User: What surface of the target does this nanobody cover? The target is ZnuC, the ATP-binding protein of a bacterial high-affinity zinc uptake system.

Target: MSNAISIQDLHVSYYGNEAVKGVSLSIDTGNLVGIIGPNGAGKSTLLKSMLNLIPLDKGNVKILGQKVKDVRKKIAYVPQRNDIDWDFPITVLDAVLIGTYPNLSIFKRPGKKEKEWAYECLQRVGMEDFSKRQIGELSGGQQQRVFLARALAQRAEIFFLDEPFVGVDVTSEETIVKILKELCWQGKTVMVVHHDLSKATSYFNKLILLNKELISYGSTTEVFQSTVIEKAYQGQFAFLTEMGV

Starting nanobody: EVQLLESGGGLVQPGGSLRLSCAASGFGVDAFYMSWVRQAPGKGPEWVSGINGGTDNIYYARSVKGRFTISRDNSKNTLYLQMNSLRAEDTAVYYCARLGPIFLKSSFGFNYDYRGQGTLVTVSS

In silico complex, binder last:
Amino acid sequence: MSNAISIQDLHVSYYGNEAVKGVSLSIDTGNLVGIIGPNGAGKSTLLKSMLNLIPLDKGNVKILGQKVKDVRKKIAYVPQRNDIDWDFPITVLDAVLIGTYPNLSIFKRPGKKEKEWAYECLQRVGMEDFSKRQIGELSGGQQQRVFLARALAQRAEIFFLDEPFVGVDVTSEETIVKILKELCWQGKTVMVVHHDLSKATSYFNKLILLNKELISYGSTTEVFQSTVIEKAYQGQFAFLTEMGV
Amino acid sequence: EVQLLESGGGLVQPGGSLRLSCAASGFGVDAFYMSWVRQAPGKGPEWVSGINGGTDNIYYARSVKGRFTISRDNSKNTLYLQMNSLRAEDTAVYYCARLGPIFLKSSFGFNYDYRGQGTLVTVSS
Repeated sequence: MSNAISIQDLHVSYYGNEAVKGVSLSIDTGNLVGIIGPNGAGKSTLLKSMLNLIPLDKGNVKILGQKVKDVRKKIAYVPQRNDIDWDFPITVLDAVLIGTYPNLSIFKRPGKKEKEWAYECLQRVGMEDFSKRQIGELSGGQQQRVFLARALAQRAEIFFLDEPFVGVDVTSEETIVKILKELCWQGKTVMVVHHDLSKATSYFNKLILLNKELISYGSTTEVFQSTVIEKAYQGQFAFLTEMGV
Repeated sequence: EVQLLESGGGLVQPGGSLRLSCAASGFGVDAFYMSWVRQAPGKGPEWVSGINGGTDNIYYARSVKGRFTISRDNSKNTLYLQMNSLRAEDTAVYYCARLGPIFLKSSFGFNYDYRGQGTLVTVSS
């Protein structure tokens, strides 16, 4: 199966204000895709629409050739850190163990195998020594690594991450990016809403440039050109400085 | 199909006790992180207590620790909340909720994939 995500004529509004305007695109498996654009461009709205987390005005989304509701077990989602209640009293291991829930047989509880797998996912993100710590006690970077481990524990085929690097230290960011690239090397598909343009070319092999409409989609080298980027950002000085234009 | 049905709410005087029940169907109550969440009139949802199916770790909000006890009976597939030493500020609709990694449209203050309809607890003289 070469098509991971298919979006046809997607429209989303809030109180008559269109947030996503007629977006159509097709994303093949094995890509690490960055969704970029200015503030208010509809990036998180597009991502949530693909997950069926918000109602659509028009259009449809297929994931792995199916309706989202029929493949939810194969989809992992890491929301923005601001959308998560970090005061929720839960240990690191318990948080990651939740990732195993979709694959449990009916009426089966997580057992030794699931606990061992959750621990292996923690090892992969370098958080194994924190398994008994409360997630609220961790740094932002450590918290993101734990939630990535939770996503890994699901054994998903498609990963959606909403601004995963905001509030995250450089070491954690590098660890997360390495893991996302490894997932794509293994044939998984990864979608990232990303704000900071300065690293887009080193992180993503494909880019979606959005400003309520789809401005451009393609390889990072094709999309990350000043003439293309300017269509979405309309001459903002801070943006041009970030690109060295 | 997953269903959660809360019961056991009612009117109680301060210092009294109630036991809430949550009958689960379509899944094993011991397989998931299960929570009690409450919502007082005009306020946002407040997490009360939880129990993780895999590790059996039990968690309480600071406001209820020492007064409330979460438990479950796996043979009846039922989650319980024993509420003792009740106070006026405990007045709320109490919901049983299943925490899940699969994101659905309805999220009750956290990533819960299912919740019940709630049971009202009123603590008043």

Advisor: It covers a patch of loops and helices, where target F88, P89, I90, I98 and Y101 offer largely nonpolar surface alongside the charged D94 and R109. The structures are modeled, so every effect on binding is a prediction rather than a measurement. Numbering runs sequentially along each chain, without an antibody scheme.

User: After L to A at position 99 and G to L at position 100, how well does the nanobody bind?

Advisor: Probably less well than before, so the starting design remains the baseline. In CDR3, binder L99 rests against target I98, whereas alanine makes no lasting contact. The new L100 only grazes target I98 and R150, and binder Y33 and P101 lose contacts with target Y101. Moving the leucine along apparently sacrifices packing without replacing it.

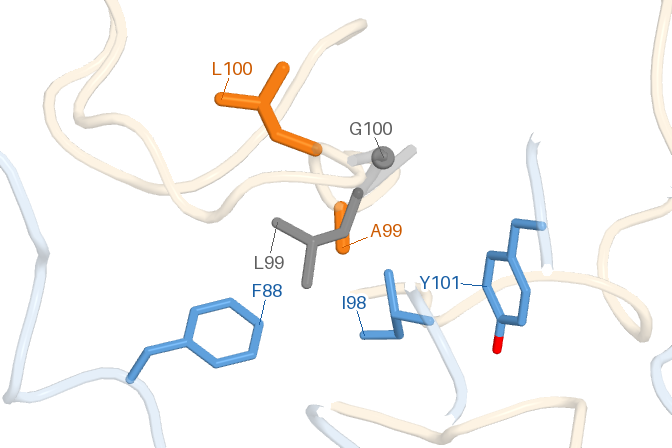
L to A at position 99 and G to L at position 100, with old side chains gray, new ones orange, and target F88, I98 and Y101 blue. Here and below, any dashes link polar atoms that lie close in one sampled model; the text counts only contacts that most of the models share.

User: Explain briefly how L to W at position 99 and K to Y at position 105 change binding.

Advisor: They are predicted to leave binding about as is, and neither is kept. Tryptophan holds target I98 and also reaches F88, while neither side chain at CDR3 position 105 finds a steady partner. Losses elsewhere, at target R109 and Y101, may cancel the extra packing.

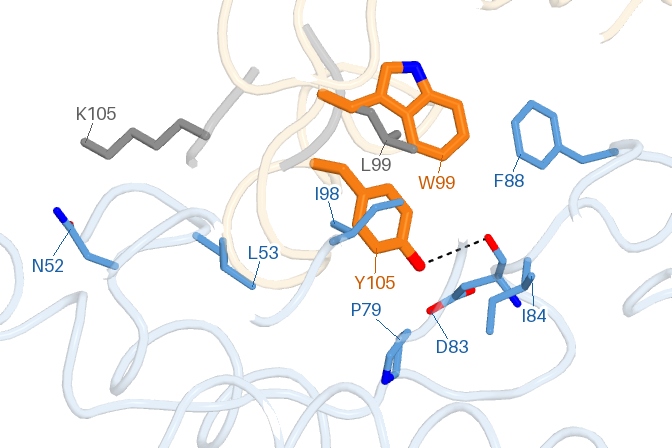
L to W at position 99 and K to Y at position 105, with target D83, I84, F88 and I98.

User: How does binding shift, if at all, with F to W at position 32 and T to S at position 55?

Advisor: It is predicted to shift downward, so the baseline stands. Either ring at CDR1 position 32 lies against target Y101. In CDR2, serine keeps the hydrogen bond to target D94 but, lacking threonine's methyl, loses the packing. Binder G28 gains a backbone bond to target I106, while binder P101 leaves target Y101. Either mutation could be responsible.

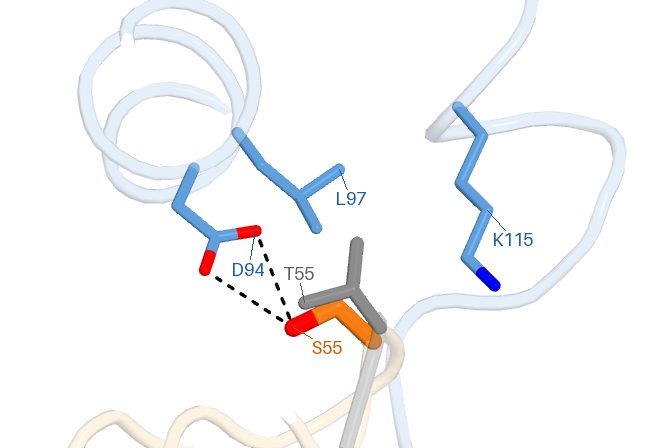
T to S at position 55, with target D94, L97 and K115.

User: So if I introduce F to M at position 27 and G to W at position 28, does binding go down?

Advisor: Yes, predicted binding drops, and the mutant is set aside. In CDR1, both original residues merely brush target F107. Methionine loses that touch, while tryptophan lies against target I106, F107 and R109. However, binder G53, G54 and D56 all lose their bonds to target R109, which may outweigh the added contacts.

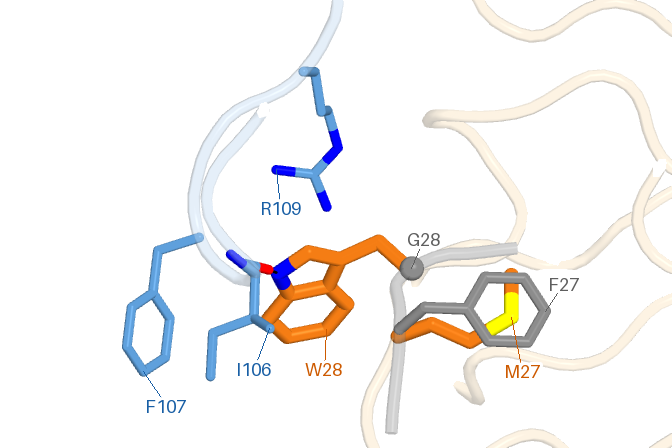
F to M at position 27 and G to W at position 28, with target I106, F107 and R109.

User: How well does it bind after Y to K at position 33 and T to E at position 55?

Advisor: Probably far less well, so neither carries forward. Binder Y33 normally sits against target F88, I90 and Y101, and binder T55 hydrogen-bonds to target D94. The mutant cannot be placed reliably, so its contacts are unknown. Plausibly, lysine suits the nonpolar patch poorly and glutamate repels the aspartate.

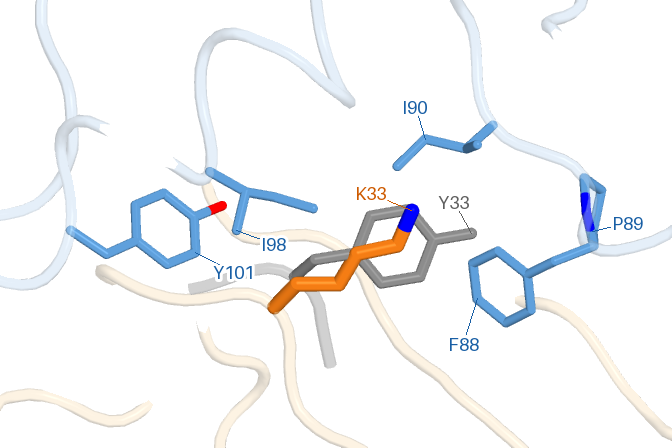
Y to K at position 33, with target F88, I90, I98 and Y101.

User: What do Y to R at position 33 and G to E at position 53 do to binding?

Advisor: They erode predicted binding, leaving the baseline unchanged. Arginine trades the ring's packing for a salt bridge to target D94. Glutamate touches target P110, where glycine has a backbone bond to target R109. Binder N52 also loses its hold on target D94 and Y101, so the salt bridge seems to come at too high a price.

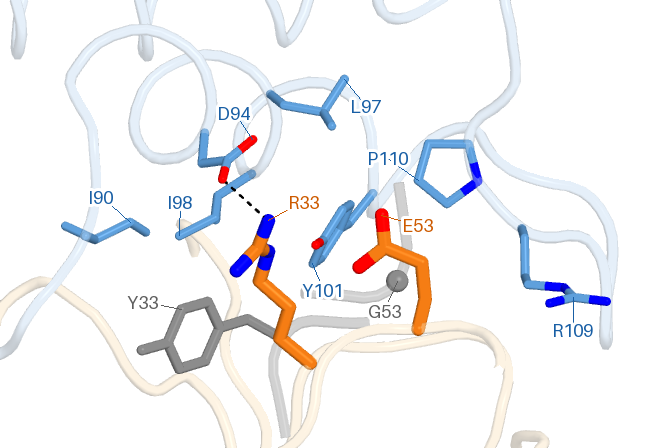
Y to R at position 33 and G to E at position 53, with target D94, Y101, R109 and P110.

User: Can you tell me whether binding shifts with G to L at position 26?

Advisor: It shows no real shift in the predictions, so glycine stays. Either residue at this CDR1 position only skims target I106 and F107, suggesting that leucine has little to bury itself against. Contacts elsewhere rearrange, mostly in CDR3, without a net benefit.

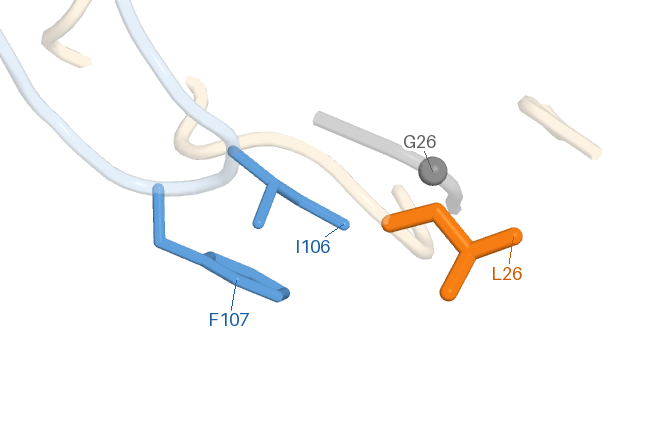
G to L at position 26, with target I106 and F107.

User: If I introduce I to L at position 102 and S to K at position 106, does binding go down?

Advisor: No, it is predicted to go up, and this mutant becomes the baseline. In CDR3, isoleucine leans on target R72, whereas the differently branched leucine meets target Y77. Serine has no stable partner, but lysine forms a salt bridge with target D83, despite lying near the like-charged target K48. The gain could come from shape, charge pairing or both.

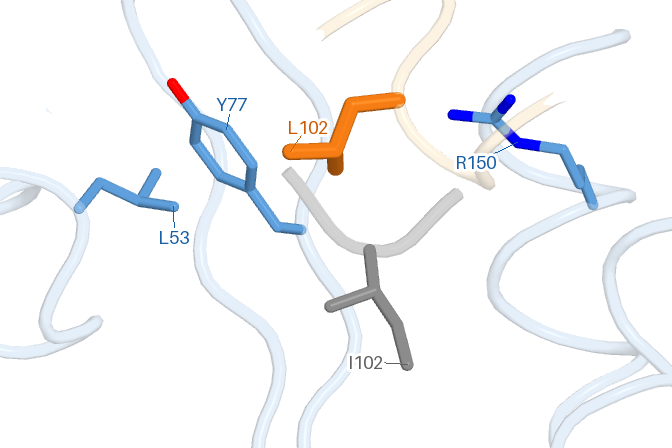
I to L at position 102, with the old binder laid onto the new pose beside target L53, Y77 and R150.

User: After F to G at position 32, how well does that baseline bind?

Advisor: Probably better than before, and the mutation is kept. Phenylalanine presses against target Y101, which glycine hardly reaches. In exchange, binder F27 packs against target I106, binder G28 bonds to that residue's backbone, and binder A31 moves from target R109 to F107. Removing the ring may free CDR1 to settle along this target loop.

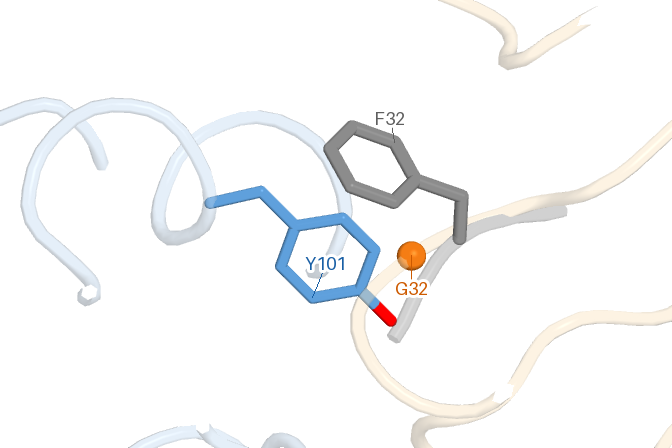
F to G at position 32, with target Y101.

User: Explain briefly how N to S at position 57 changes binding.

Advisor: It is expected to erode binding, so asparagine stays. Both side chains hydrogen-bond from CDR2 to target D94, but only asparagine also packs against it. This lone mutation suggests that a close fit around the aspartate matters beyond the hydrogen bond itself.

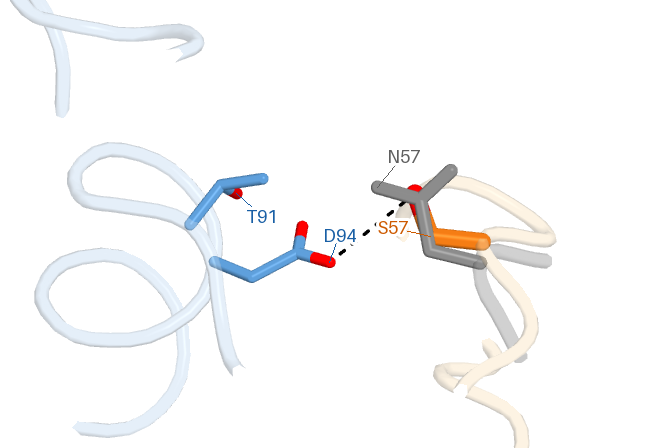
N to S at position 57, with target T91 and D94.

User: How does binding shift, if at all, with A to F at position 31 and P to W at position 101?

Advisor: Predicted binding shifts sharply downward, and the baseline holds. Binder position 31 moves from target F107 to target Y101 and L104. Binder position 101 exchanges a backbone bond to target R150 for packing against target Y77. Hydrogen bonds to target T91 and N82 disappear, as does binder L99's contact with target F88. One or both large rings may disturb the wider fit.

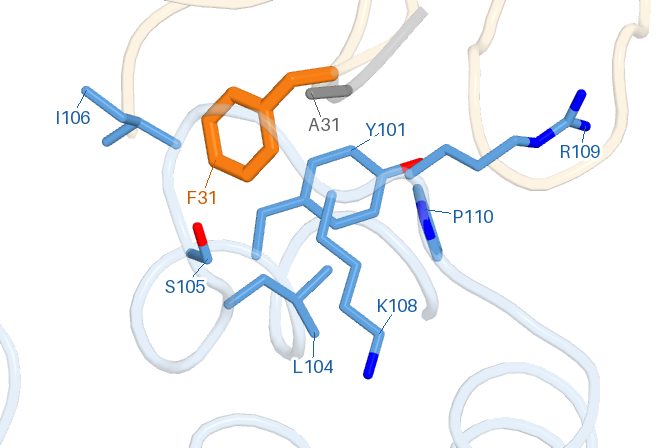
A to F at position 31, with target Y101, L104, I106 and R109.

User: So with G to Y at position 28 and L to T at position 104, does binding go down?

Advisor: Yes, it is predicted to drop, so neither is kept. Tyrosine meets target F107, but glycine's backbone bond to target I106 is gone. Binder L104 fits against target P79 and D83, while the smaller, more polar threonine makes no lasting contact. The whole nanobody also shifts, making the two effects hard to separate.

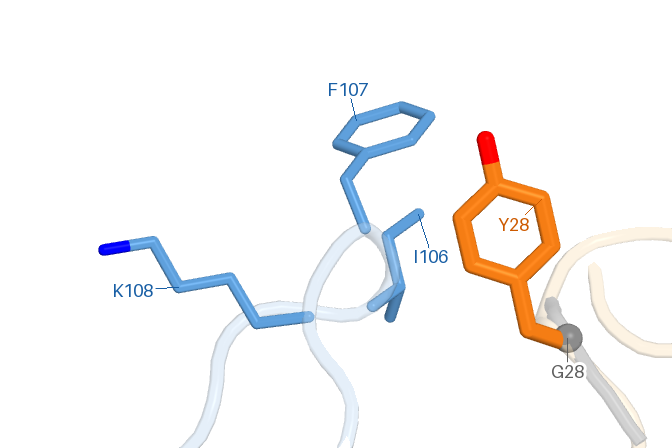
G to Y at position 28, with target I106, F107 and K108.

User: How well does it bind after D to A at position 30 and N to P at position 57?

Advisor: Probably much less well, and the baseline is retained. Binder D30 ordinarily lies against target R109, and binder N57 bonds to target D94. No dependable pose emerges for the mutant, so any explanation is tentative. Alanine removes a negative charge beside the arginine, while proline cannot donate a hydrogen bond and may distort CDR2.

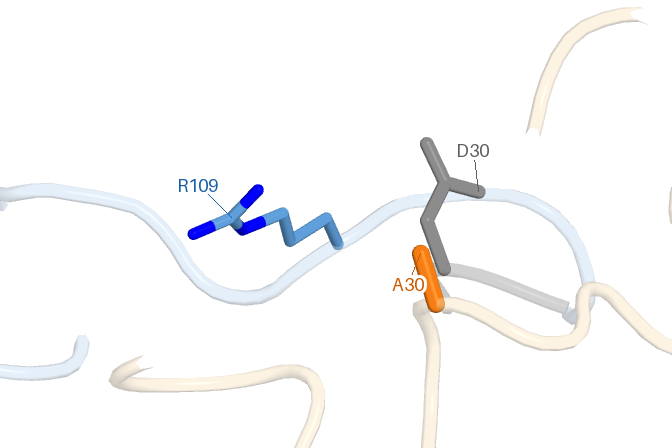
D to A at position 30, with target R109.

User: How do Y to F at position 33 and N to V at position 52 change binding?

Advisor: They boost predicted binding, and both join the baseline. Phenylalanine preserves the ring's contacts with target F88, I90 and I98. Valine still packs against target D94 but gives up asparagine's hydrogen bonds to it and to target Y101. Binder G53 takes over from G54 in bonding to target Y101, releasing target R109, and binder A31 leaves target F107. A less polar pair may suit the nonpolar patch, though the contacts alone do not explain the gain.

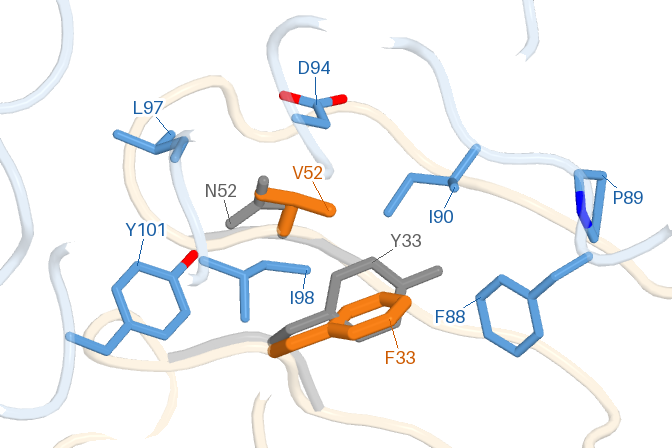
Y to F at position 33 and N to V at position 52, with target F88, I90, D94, I98 and Y101.

User: Which design comes out best overall?

Advisor: This last baseline, which has a confidently modeled interface and is predicted to bind far better than the start. It carries F to G at position 32, Y to F at position 33, N to V at position 52, I to L at position 102 and S to K at position 106.

Final nanobody: EVQLLESGGGLVQPGGSLRLSCAASGFGVDAGFMSWVRQAPGKGPEWVSGIVGGTDNIYYARSVKGRFTISRDNSKNTLYLQMNSLRAEDTAVYYCARLGPLFLKKSFGFNYDYRGQGTLVTVSS

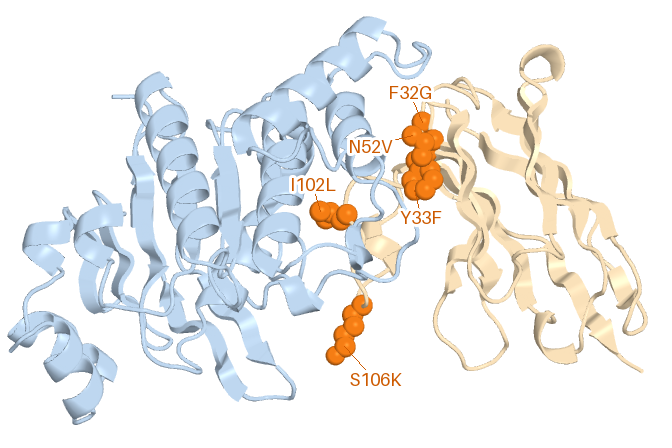
The whole final complex, with the target pale blue, the binder pale orange and side chains that differ from the start as orange spheres.

User: What does this target want from a binder?

Advisor: The predictions favor aromatic cover for target F88, P89, I90 and I98, supplied by binder F33, W47, Y59 and F103. Around target D94, they favor snug hydrogen-bond donors at binder T55, N57 and Y59, with room for nonpolar V52. Binder D30 and D56 provide acidic neighbors for target R109.

In CDR3, the favored design has leucines at 102 and 104 against the target's Y77 and P79 region, and backbone bonds from binder P101, F103 and K105 to target R150, D85 and D83. Binder K106 arrives with L102, but its salt bridge is not among the final contacts. In CDR1, glycine is favored at 32.

The predictions argue against shortening binder N57 to serine. With less certainty, since these mutations come in pairs, they also disfavor charge at binder positions 33, 53 or 55, proline at 57, smaller side chains at 55, 99 or 104, and large rings at 28, 31 or 101.